Scientist: The target is [ribosomal protein bS18]-alanine N-acetyltransferase.

Target sequence: MRIAPARVKDVAGVVLLEREIVEAPHWAEAEYVAIVDAVEGSLRRCLLVAWQDEAMMGFAVGKVIGAEAELESVAVRSSARRGGVGLALCAAVVDWAWAQGAEGMDLEVRASSAGAIGLYRRLGFQDAGRRRGYYSDPQEDAVLMRLEQG

Starting minibinder: NPLLNKLRELLFRIKILIHKFYRKLDDNEEMEKLANEGKELEEQYQKLEKKVEEYGGESPEIYKELMEEGEEIKKKLEDVLKRSKEFLKKIE

The two are predicted to dock like this:
Amino acid sequence: MRIAPARVKDVAGVVLLEREIVEAPHWAEAEYVAIVDAVEGSLRRCLLVAWQDEAMMGFAVGKVIGAEAELESVAVRSSARRGGVGLALCAAVVDWAWAQGAEGMDLEVRASSAGAIGLYRRLGFQDAGRRRGYYSDPQEDAVLMRLEQG
Amino acid sequence: NPLLNKLRELLFRIKILIHKFYRKLDDNEEMEKLANEGKELEEQYQKLEKKVEEYGGESPEIYKELMEEGEEIKKKLEDVLKRSKEFLKKIE
Repeated sequence: MRIAPARVKDVAGVVLLEREIVEAPHWAEAEYVAIVDAVEGSLRRCLLVAWQDEAMMGFAVGKVIGAEAELESVAVRSSARRGGVGLALCAAVVDWAWAQGAEGMDLEVRASSAGAIGLYRRLGFQDAGRRRGYYSDPQEDAVLMRLEQG
Repeated sequence: NPLLNKLRELLFRIKILIHKFYRKLDDNEEMEKLANEGKELEEQYQKLEKKVEEYGGESPEIYKELMEEGEEIKKKLEDVLKRSKEFLKKIE
């Protein structure tokens, strides 16, 4: 398995994969294109893709401004879960963010997502707050988590 | 689109302040007034985020209005964070 930045030609595959994943953001294709084609500015984003040979196993999105980063999304093909793909993608986004000069990374996650929370804790993310009723369909709290560079 | 990119940048700067806000209030529910102010500002942020999604990146006049709204939310969140920090110093 290898992780690499998405190219414009990979975006269609990302869209197809993320439409199959309930917890994915389900963004318009143009949003993913904007990440890949991003011009310079204070806000930087990455779209990383995990490959097994030529098969796309998952993707992750991160963003950085100054010393602060966010893990926006992680999506892994259901047949590829529990194989370390999600952990590898998140670790790669963290490494990318540190290389951009970020000193900390935030994320939000559904309070019921025990598997995702466990994965983030393995990377060193710690609970950093709670937003009551943040998610819809169903309505649910978000757990806020933060990783400090250190 | 450069106007849309600047709006996205402002939105992320606001979201960073919201994250800092929740970290400060996690251990102190007795700061009810400041918690209510921060929650109201988060609601304004979410409404602004939807307006930016609908904006399309073309009208300079709409861009200016959205930027002004965002800068106001940002300033108010900075003030809430400053007052929260001063309050926490008093109870330490």

All structures here are predicted, and every binding outcome is computed from them rather than measured.

In the first round, what does Asp26Phe do to the binder?

Colleague: It underperforms the starting design in silico. The binder's Asp26 sits in a loop and only grazes the target's Gly129. With phenylalanine there, the binder has no reliable predicted placement. So faint a contact doesn't explain the result, and Asp26 stays.

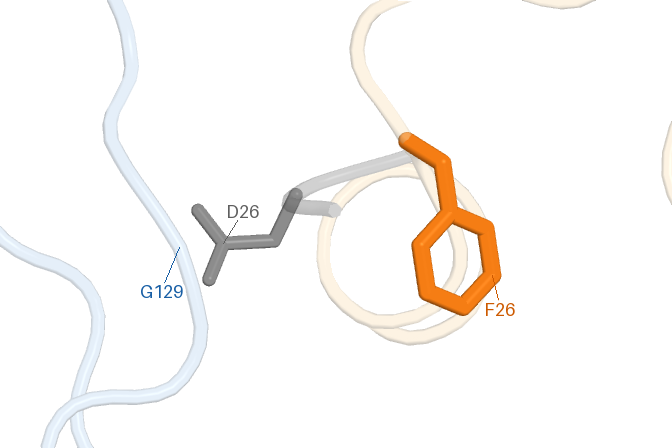
Asp26Phe near target Gly129, with the variant laid onto the earlier pose, the old side chain in gray, the new one in orange and the target in blue. Here and below, any dashes link polar atoms that lie close in one sampled model; the discussion ignores those that don't recur across predictions.

Scientist: What about Tyr22Asp, in the first helix?

Colleague: Predicted affinity rises sharply, and this becomes the running best. The tyrosine lies against the target's Arg130, Arg131 and Leu144. Aspartate keeps the Leu144 contact and forms a salt bridge with Arg131, so its negative charge plausibly suits this basic patch.

Other contacts shift too. The binder's Glu9 and Arg13 gain hydrogen bonds to target Ser42, and its Ala35 meets target Arg131. Meanwhile, binder Glu9 leaves target Ile65, binder Arg23 leaves target Ala128, and binder Glu42 loses its own salt bridge to Arg131. The new charge pair may be only part of the reason.

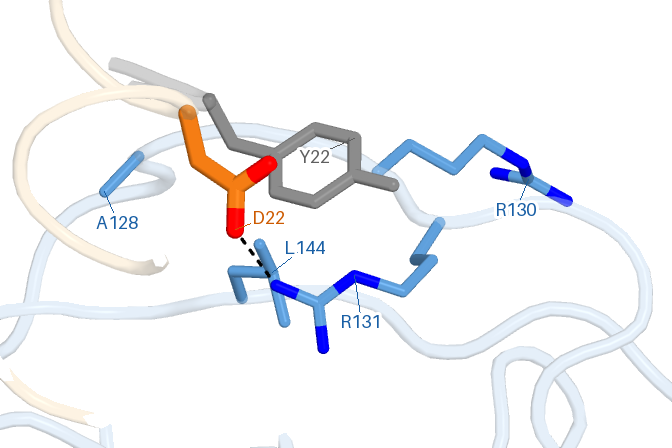
Tyr22Asp beside target Ala128, Arg130, Arg131 and Leu144.

Scientist: How does Phe12Trp fare on top of that?

Colleague: It ranks far lower and is dropped. Phe12, on the binder's first helix, nestles among the target's Leu43, Lys63, Val64, Ile65, Ala69 and Glu70. With tryptophan, the model finds no convincing docking. The larger double ring probably doesn't fit a site that accommodates a phenyl ring.

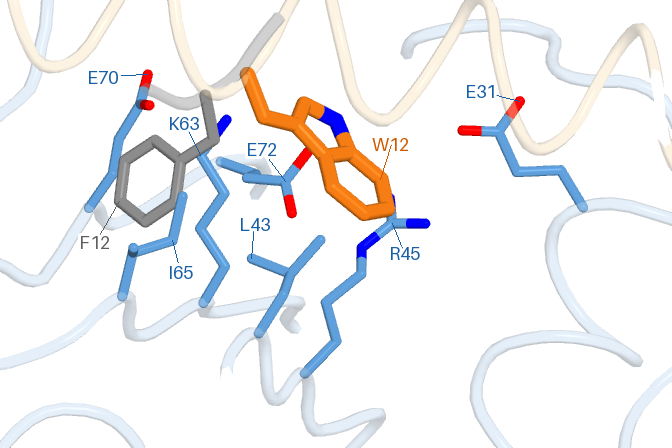
Phe12Trp with target residues including Leu43, Lys63, Ile65 and Glu70.

Scientist: And the pair Arg13Lys/Glu49Arg?

Colleague: The predicted effect is negative, so neither is kept. At binder position 13, lysine still rests on target Ile65 but lacks arginine's hydrogen bond to Ser42. On the second helix, Glu49 touches the target's Ala28 and Glu31 and hydrogen-bonds to the Glu31 backbone, despite their like charges. Arginine instead makes a salt bridge with Glu31 and bonds to the backbone of target Ala30.

Binder Arg8 gains contact with target Leu43, but binder Lys50 and Glu53 lose their bonds to the target backbone at His26 and Ala30. The losses may outweigh the better charge match, though this round can't separate the edits.

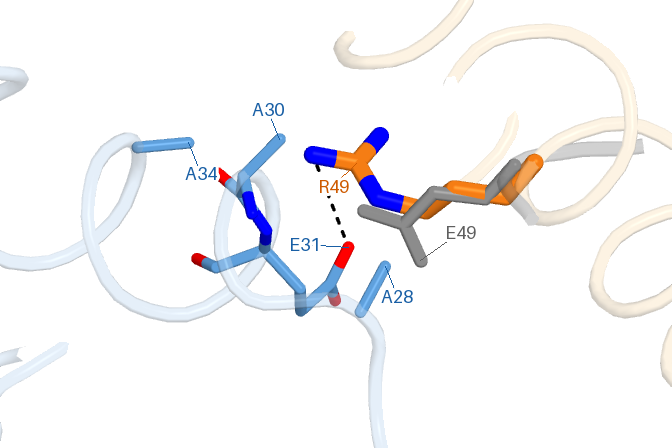
Glu49Arg near target Ala28, Ala30, Glu31 and Ala34.

Scientist: What happens with Arg13Met by itself?

Colleague: Predicted affinity falls, and Arg13 stays. Arginine bonds to the target's Ser42 and leans on Ile65, whereas methionine only brushes Ile65. The bond from binder Glu53 to the target's Ala30 backbone disappears again. Both replacements at position 13 lose the Ser42 bond, which suggests that arginine's long reach and polar tip help in this design.

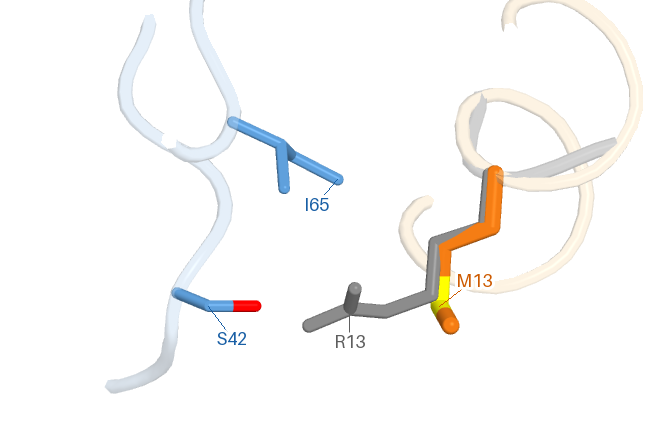
Arg13Met beside target Ser42 and Ile65.

Scientist: How does Lys50Phe, in the second helix, compare?

Colleague: It outperforms the running best in silico and takes its place. Lysine hydrogen-bonds to the backbone of target His26 and touches Ala28. Phenylalanine gives up that bond but lies against both Trp27 and Ala28 of the target. Covering this nonpolar surface with a ring seems to be worth more than the polar contact.

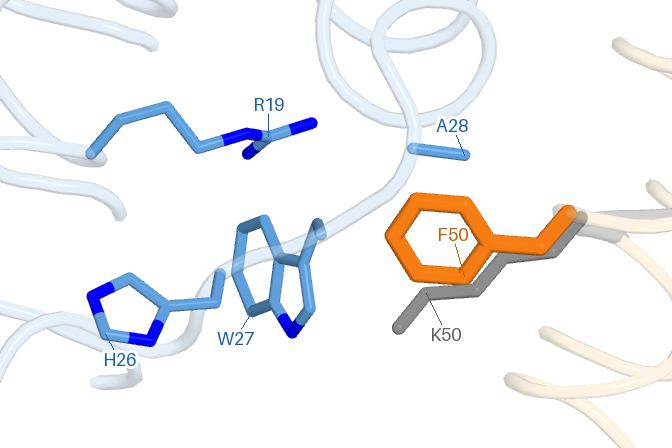
Lys50Phe with target Arg19, His26, Trp27 and Ala28.

Scientist: What does Ile18Val do?

Colleague: The ranking is essentially unchanged. Either side chain at this first-helix position only skims the target's Arg131, so trimming a carbon alters little at the interface. The binder keeps Ile18.

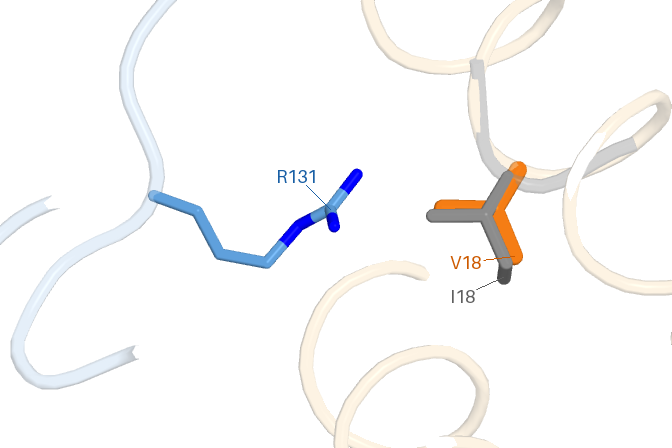
Ile18Val near target Arg131.

Scientist: What comes of Asp22Tyr/Gly57Ser?

Colleague: The pair ranks higher, and both edits enter the running best. The restored tyrosine trades the salt bridge for packing across the target's Arg130 and Arg131, while keeping Leu144. Binder position 57 is in a loop and has no lasting target contact as either glycine or serine.

Elsewhere, binder His19 gains a hydrogen bond to target Asp106, and binder Arg23 regains target Ala128. Binder Ala35 switches from touching Arg131 to bonding with it through the backbone, and binder Lys15 is no longer close to the like-charged target Lys63.

Scientist: How does that square with the Tyr22Asp round?

Colleague: The contacts don't settle it. Serine might influence the loop, or tyrosine might fit differently now that the binder carries Phe50. Neither edit appears alone in this background, so neither gets the credit.

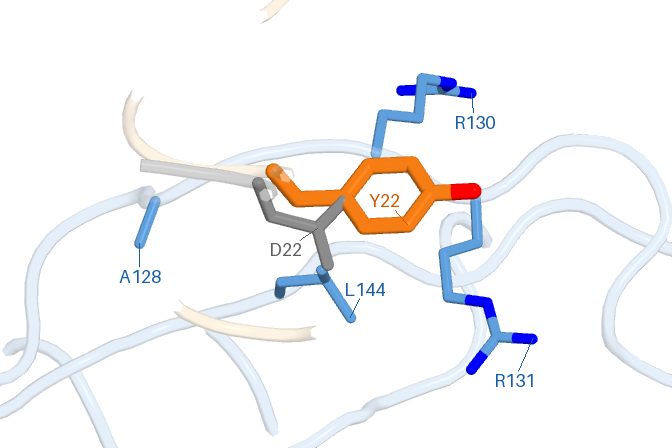
Asp22Tyr beside target Ala128, Arg130, Arg131 and Leu144.

Scientist: What is the effect of Phe50Tyr?

Colleague: Predicted affinity holds about level, so Phe50 stays. Tyrosine preserves the packing with target Trp27 and Ala28, and adds hydrogen bonds to target Arg19 and the backbone of His26 and Trp27. Those bonds may only repay the cost of taking the hydroxyl out of water, leaving the shared ring as the useful part.

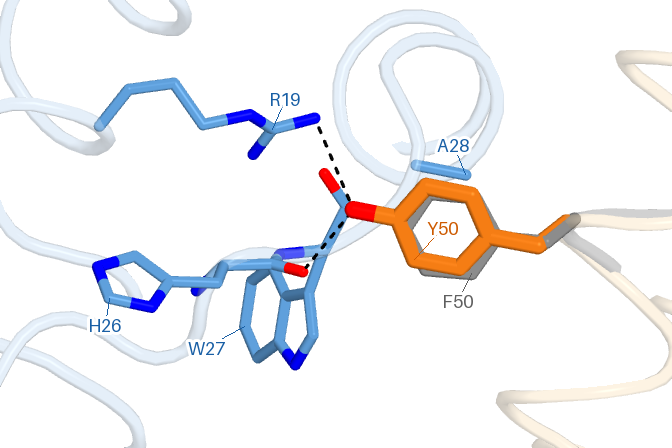
Phe50Tyr with target Arg19, His26, Trp27 and Ala28.

Scientist: And Phe50Gln?

Colleague: By the model, that design is far less likely to bind, and it is set aside. Glutamine makes no stable contact where the ring covers target Trp27 and Ala28. Binder Ala35 also loses its bond to target Arg131, and binder Lys39 loses its packing and backbone bond with target Tyr134. New contacts from binder Glu9 to target Leu43, and from binder Glu42 to Arg131, apparently don't compensate. The ring may help seat the whole second helix.

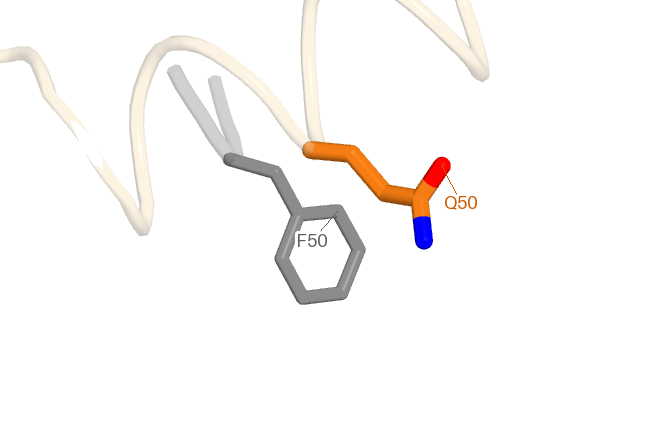
Phe50Gln, with the old binder laid onto the new pose.

Scientist: How about Phe50Asn?

Colleague: Predicted affinity drops steeply, and Phe50 remains. This shorter amide also fails to hold the target's Trp27 and Ala28. The binder's Tyr22 comes away from target Arg130, and its Ala35 and Lys39 lose their hydrogen bonds, although binder Glu9 picks up target Ile65 and binder Glu42 pairs with target Arg131. A small polar group seems a poor substitute for a broad aromatic face.

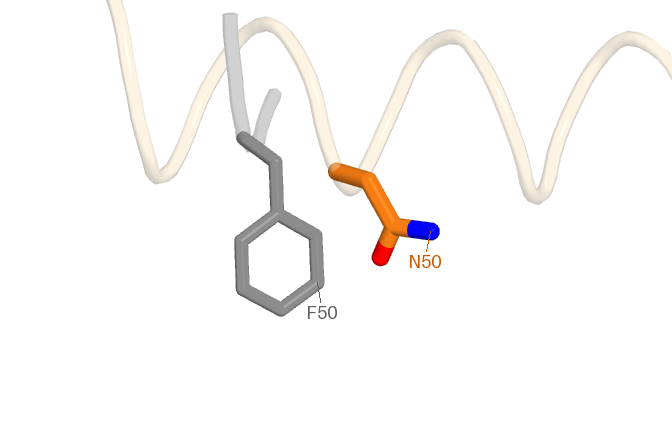
Phe50Asn, with the earlier binder superimposed on the new pose.

Scientist: Where does Gln46Leu land?

Colleague: It ranks about the same and isn't carried forward. From this second-helix position, both glutamine and leucine make only glancing contact with target Trp27. Extra hydrophobicity probably offers little unless the side chain actually settles against the target.

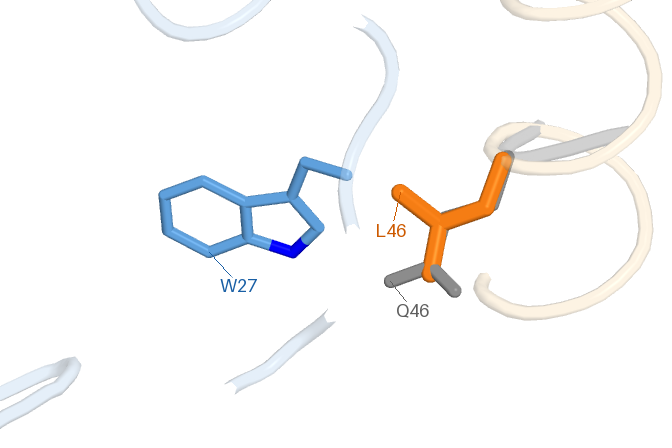
Gln46Leu near target Trp27.

Scientist: What does the model make of Phe12Asn?

Colleague: The predicted effect is strongly negative, so Phe12 is retained. Phenylalanine contacts the target's Leu43, the stretch from Lys63 to Ile65, and Ala69 and Glu70, while the asparagine variant can't be placed with confidence. Asparagine is presumably too small and polar to fill that site. Taken with tryptophan, this points to a need for both nonpolar character and a particular size.

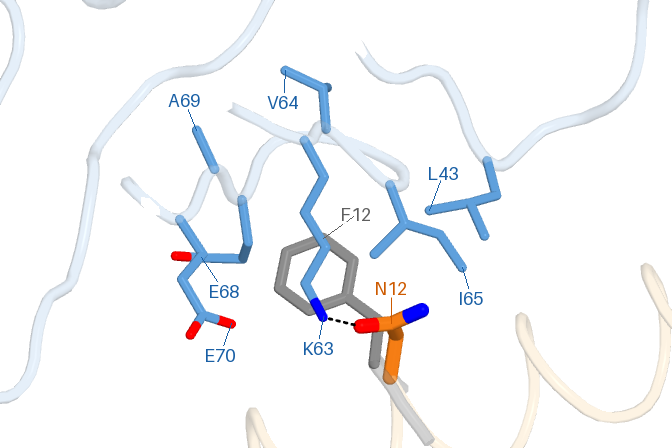
Phe12Asn among target Leu43, Lys63, Val64, Ile65, Glu68, Ala69 and Glu70.

Scientist: And Phe12Tyr/Lys15His together?

Colleague: They underperform in silico, and both are left behind. Of the ring's target partners, tyrosine keeps only Leu43 and Lys63. One helical turn along, binder Lys15 rests on target Glu70 and forms salt bridges with Glu70 and Glu108, where histidine offers hydrogen bonds instead. Binder Ile16 gains contact with target Ile65, but binder His19 loses its bond to target Asp106. Poorer ring packing, weaker charge pairing or both could be responsible.

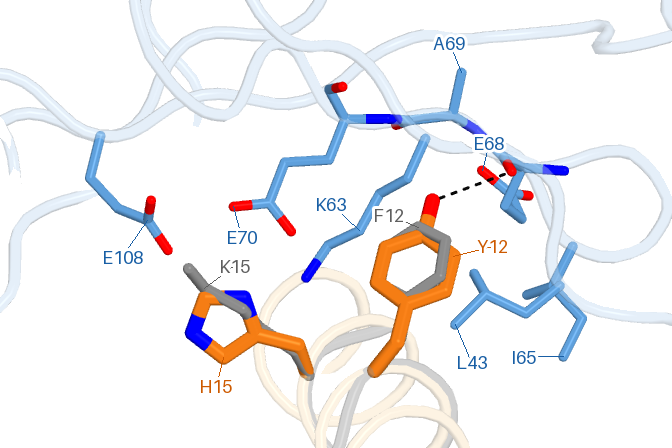
Phe12Tyr/Lys15His with target residues including Leu43, Lys63, Glu70 and Glu108.

Scientist: What follows from Asn36Ile?

Colleague: It ranks much lower and is discarded. Asn36, on the binder's second helix, has only a marginal contact with target Arg131, and isoleucine has no persistent contact at all. That small difference doesn't account for so large a fall.

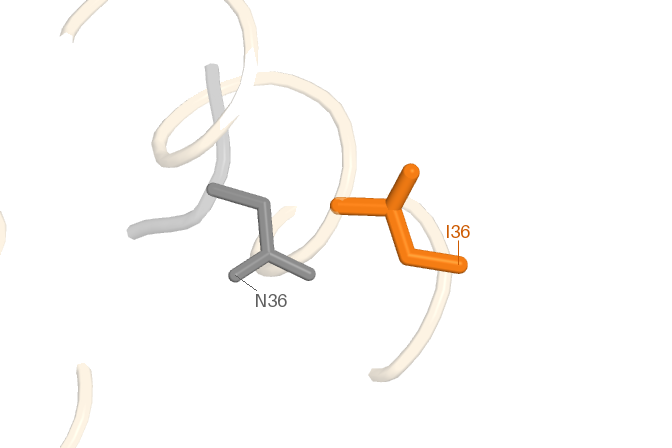
Asn36Ile, with the old binder overlaid on the new pose.

Scientist: How does Phe50Arg do?

Colleague: It underperforms by a wide margin in silico, so phenylalanine stays. Arginine finds no steady partner in place of target Trp27 and Ala28. The binder's Ala35 again loses its bond to target Arg131, and its Lys39 lets go of target Tyr134, while binder Glu9 reaches target Ile65 and binder Glu42 bridges to Arg131. A long charged side chain apparently can't stand in for the ring.

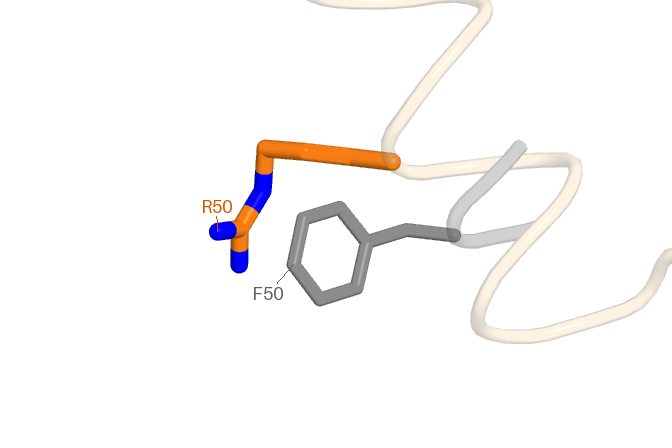
Phe50Arg, with the earlier binder laid onto the new pose.

Scientist: What about Asn36Gln?

Colleague: The predicted effect is neutral, and Asn36 is kept. Glutamine grazes target Arg131 just as asparagine does. Since an amide is tolerated and isoleucine isn't, this position may prefer a polar side chain or dislike branching next to the helix backbone.

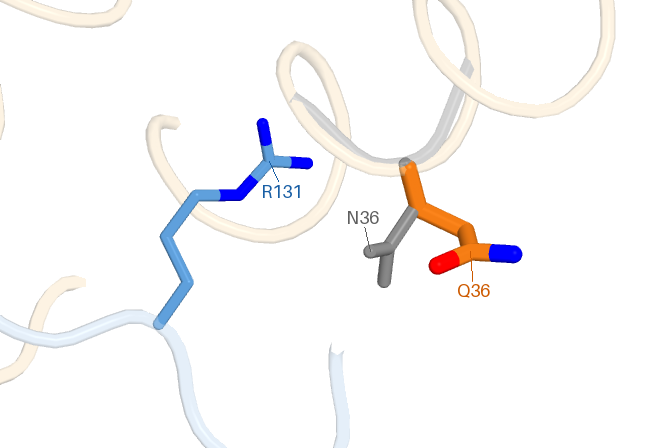
Asn36Gln near target Arg131.

Scientist: Which design is best overall?

Colleague: The one from the Asp22Tyr/Gly57Ser round. Position 22 is back to tyrosine, so its net edits are Lys50Phe/Gly57Ser. It ranks far higher than the start, and its interface is predicted with confidence.

Final sequence: NPLLNKLRELLFRIKILIHKFYRKLDDNEEMEKLANEGKELEEQYQKLEFKVEEYGSESPEIYKELMEEGEEIKKKLEDVLKRSKEFLKKIE

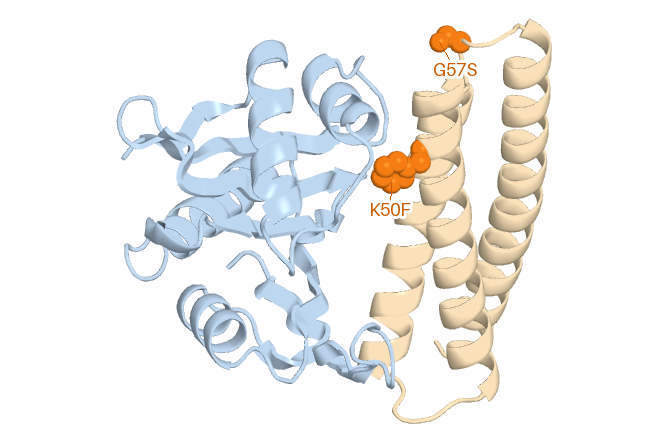
The whole final complex, with the target in pale blue, the binder in pale orange and the side chains from Lys50Phe/Gly57Ser as orange spheres.

Scientist: So what does this target want from a binder?

Colleague: The predictions favor an aromatic anchor on each contacting helix. One is phenylalanine at binder position 12, in the site around target Leu43 and Ile65. The other is phenylalanine or tyrosine at position 50, against target Trp27 and Ala28.

Around these, the favored design meets the target's acidic Glu31, Glu70, Asp106 and Glu108 with binder Arg8, Lys15, His19 and Arg23, though none of these is edited alone. It keeps binder Arg13 on target Ile65, and binder Lys39, Glu49 and Glu53 bonded to the target backbone. Position 22 can meet target Arg131 with either tyrosine's ring or aspartate's charge, and the preference may depend on the rest of the binder.

The predictions argue against tryptophan or asparagine at binder position 12, amides or arginine at 50, methionine at 13, phenylalanine at 26 and isoleucine at 36. They also give no automatic reward for an extra hydrogen bond or salt bridge, especially when existing contacts are lost along the way.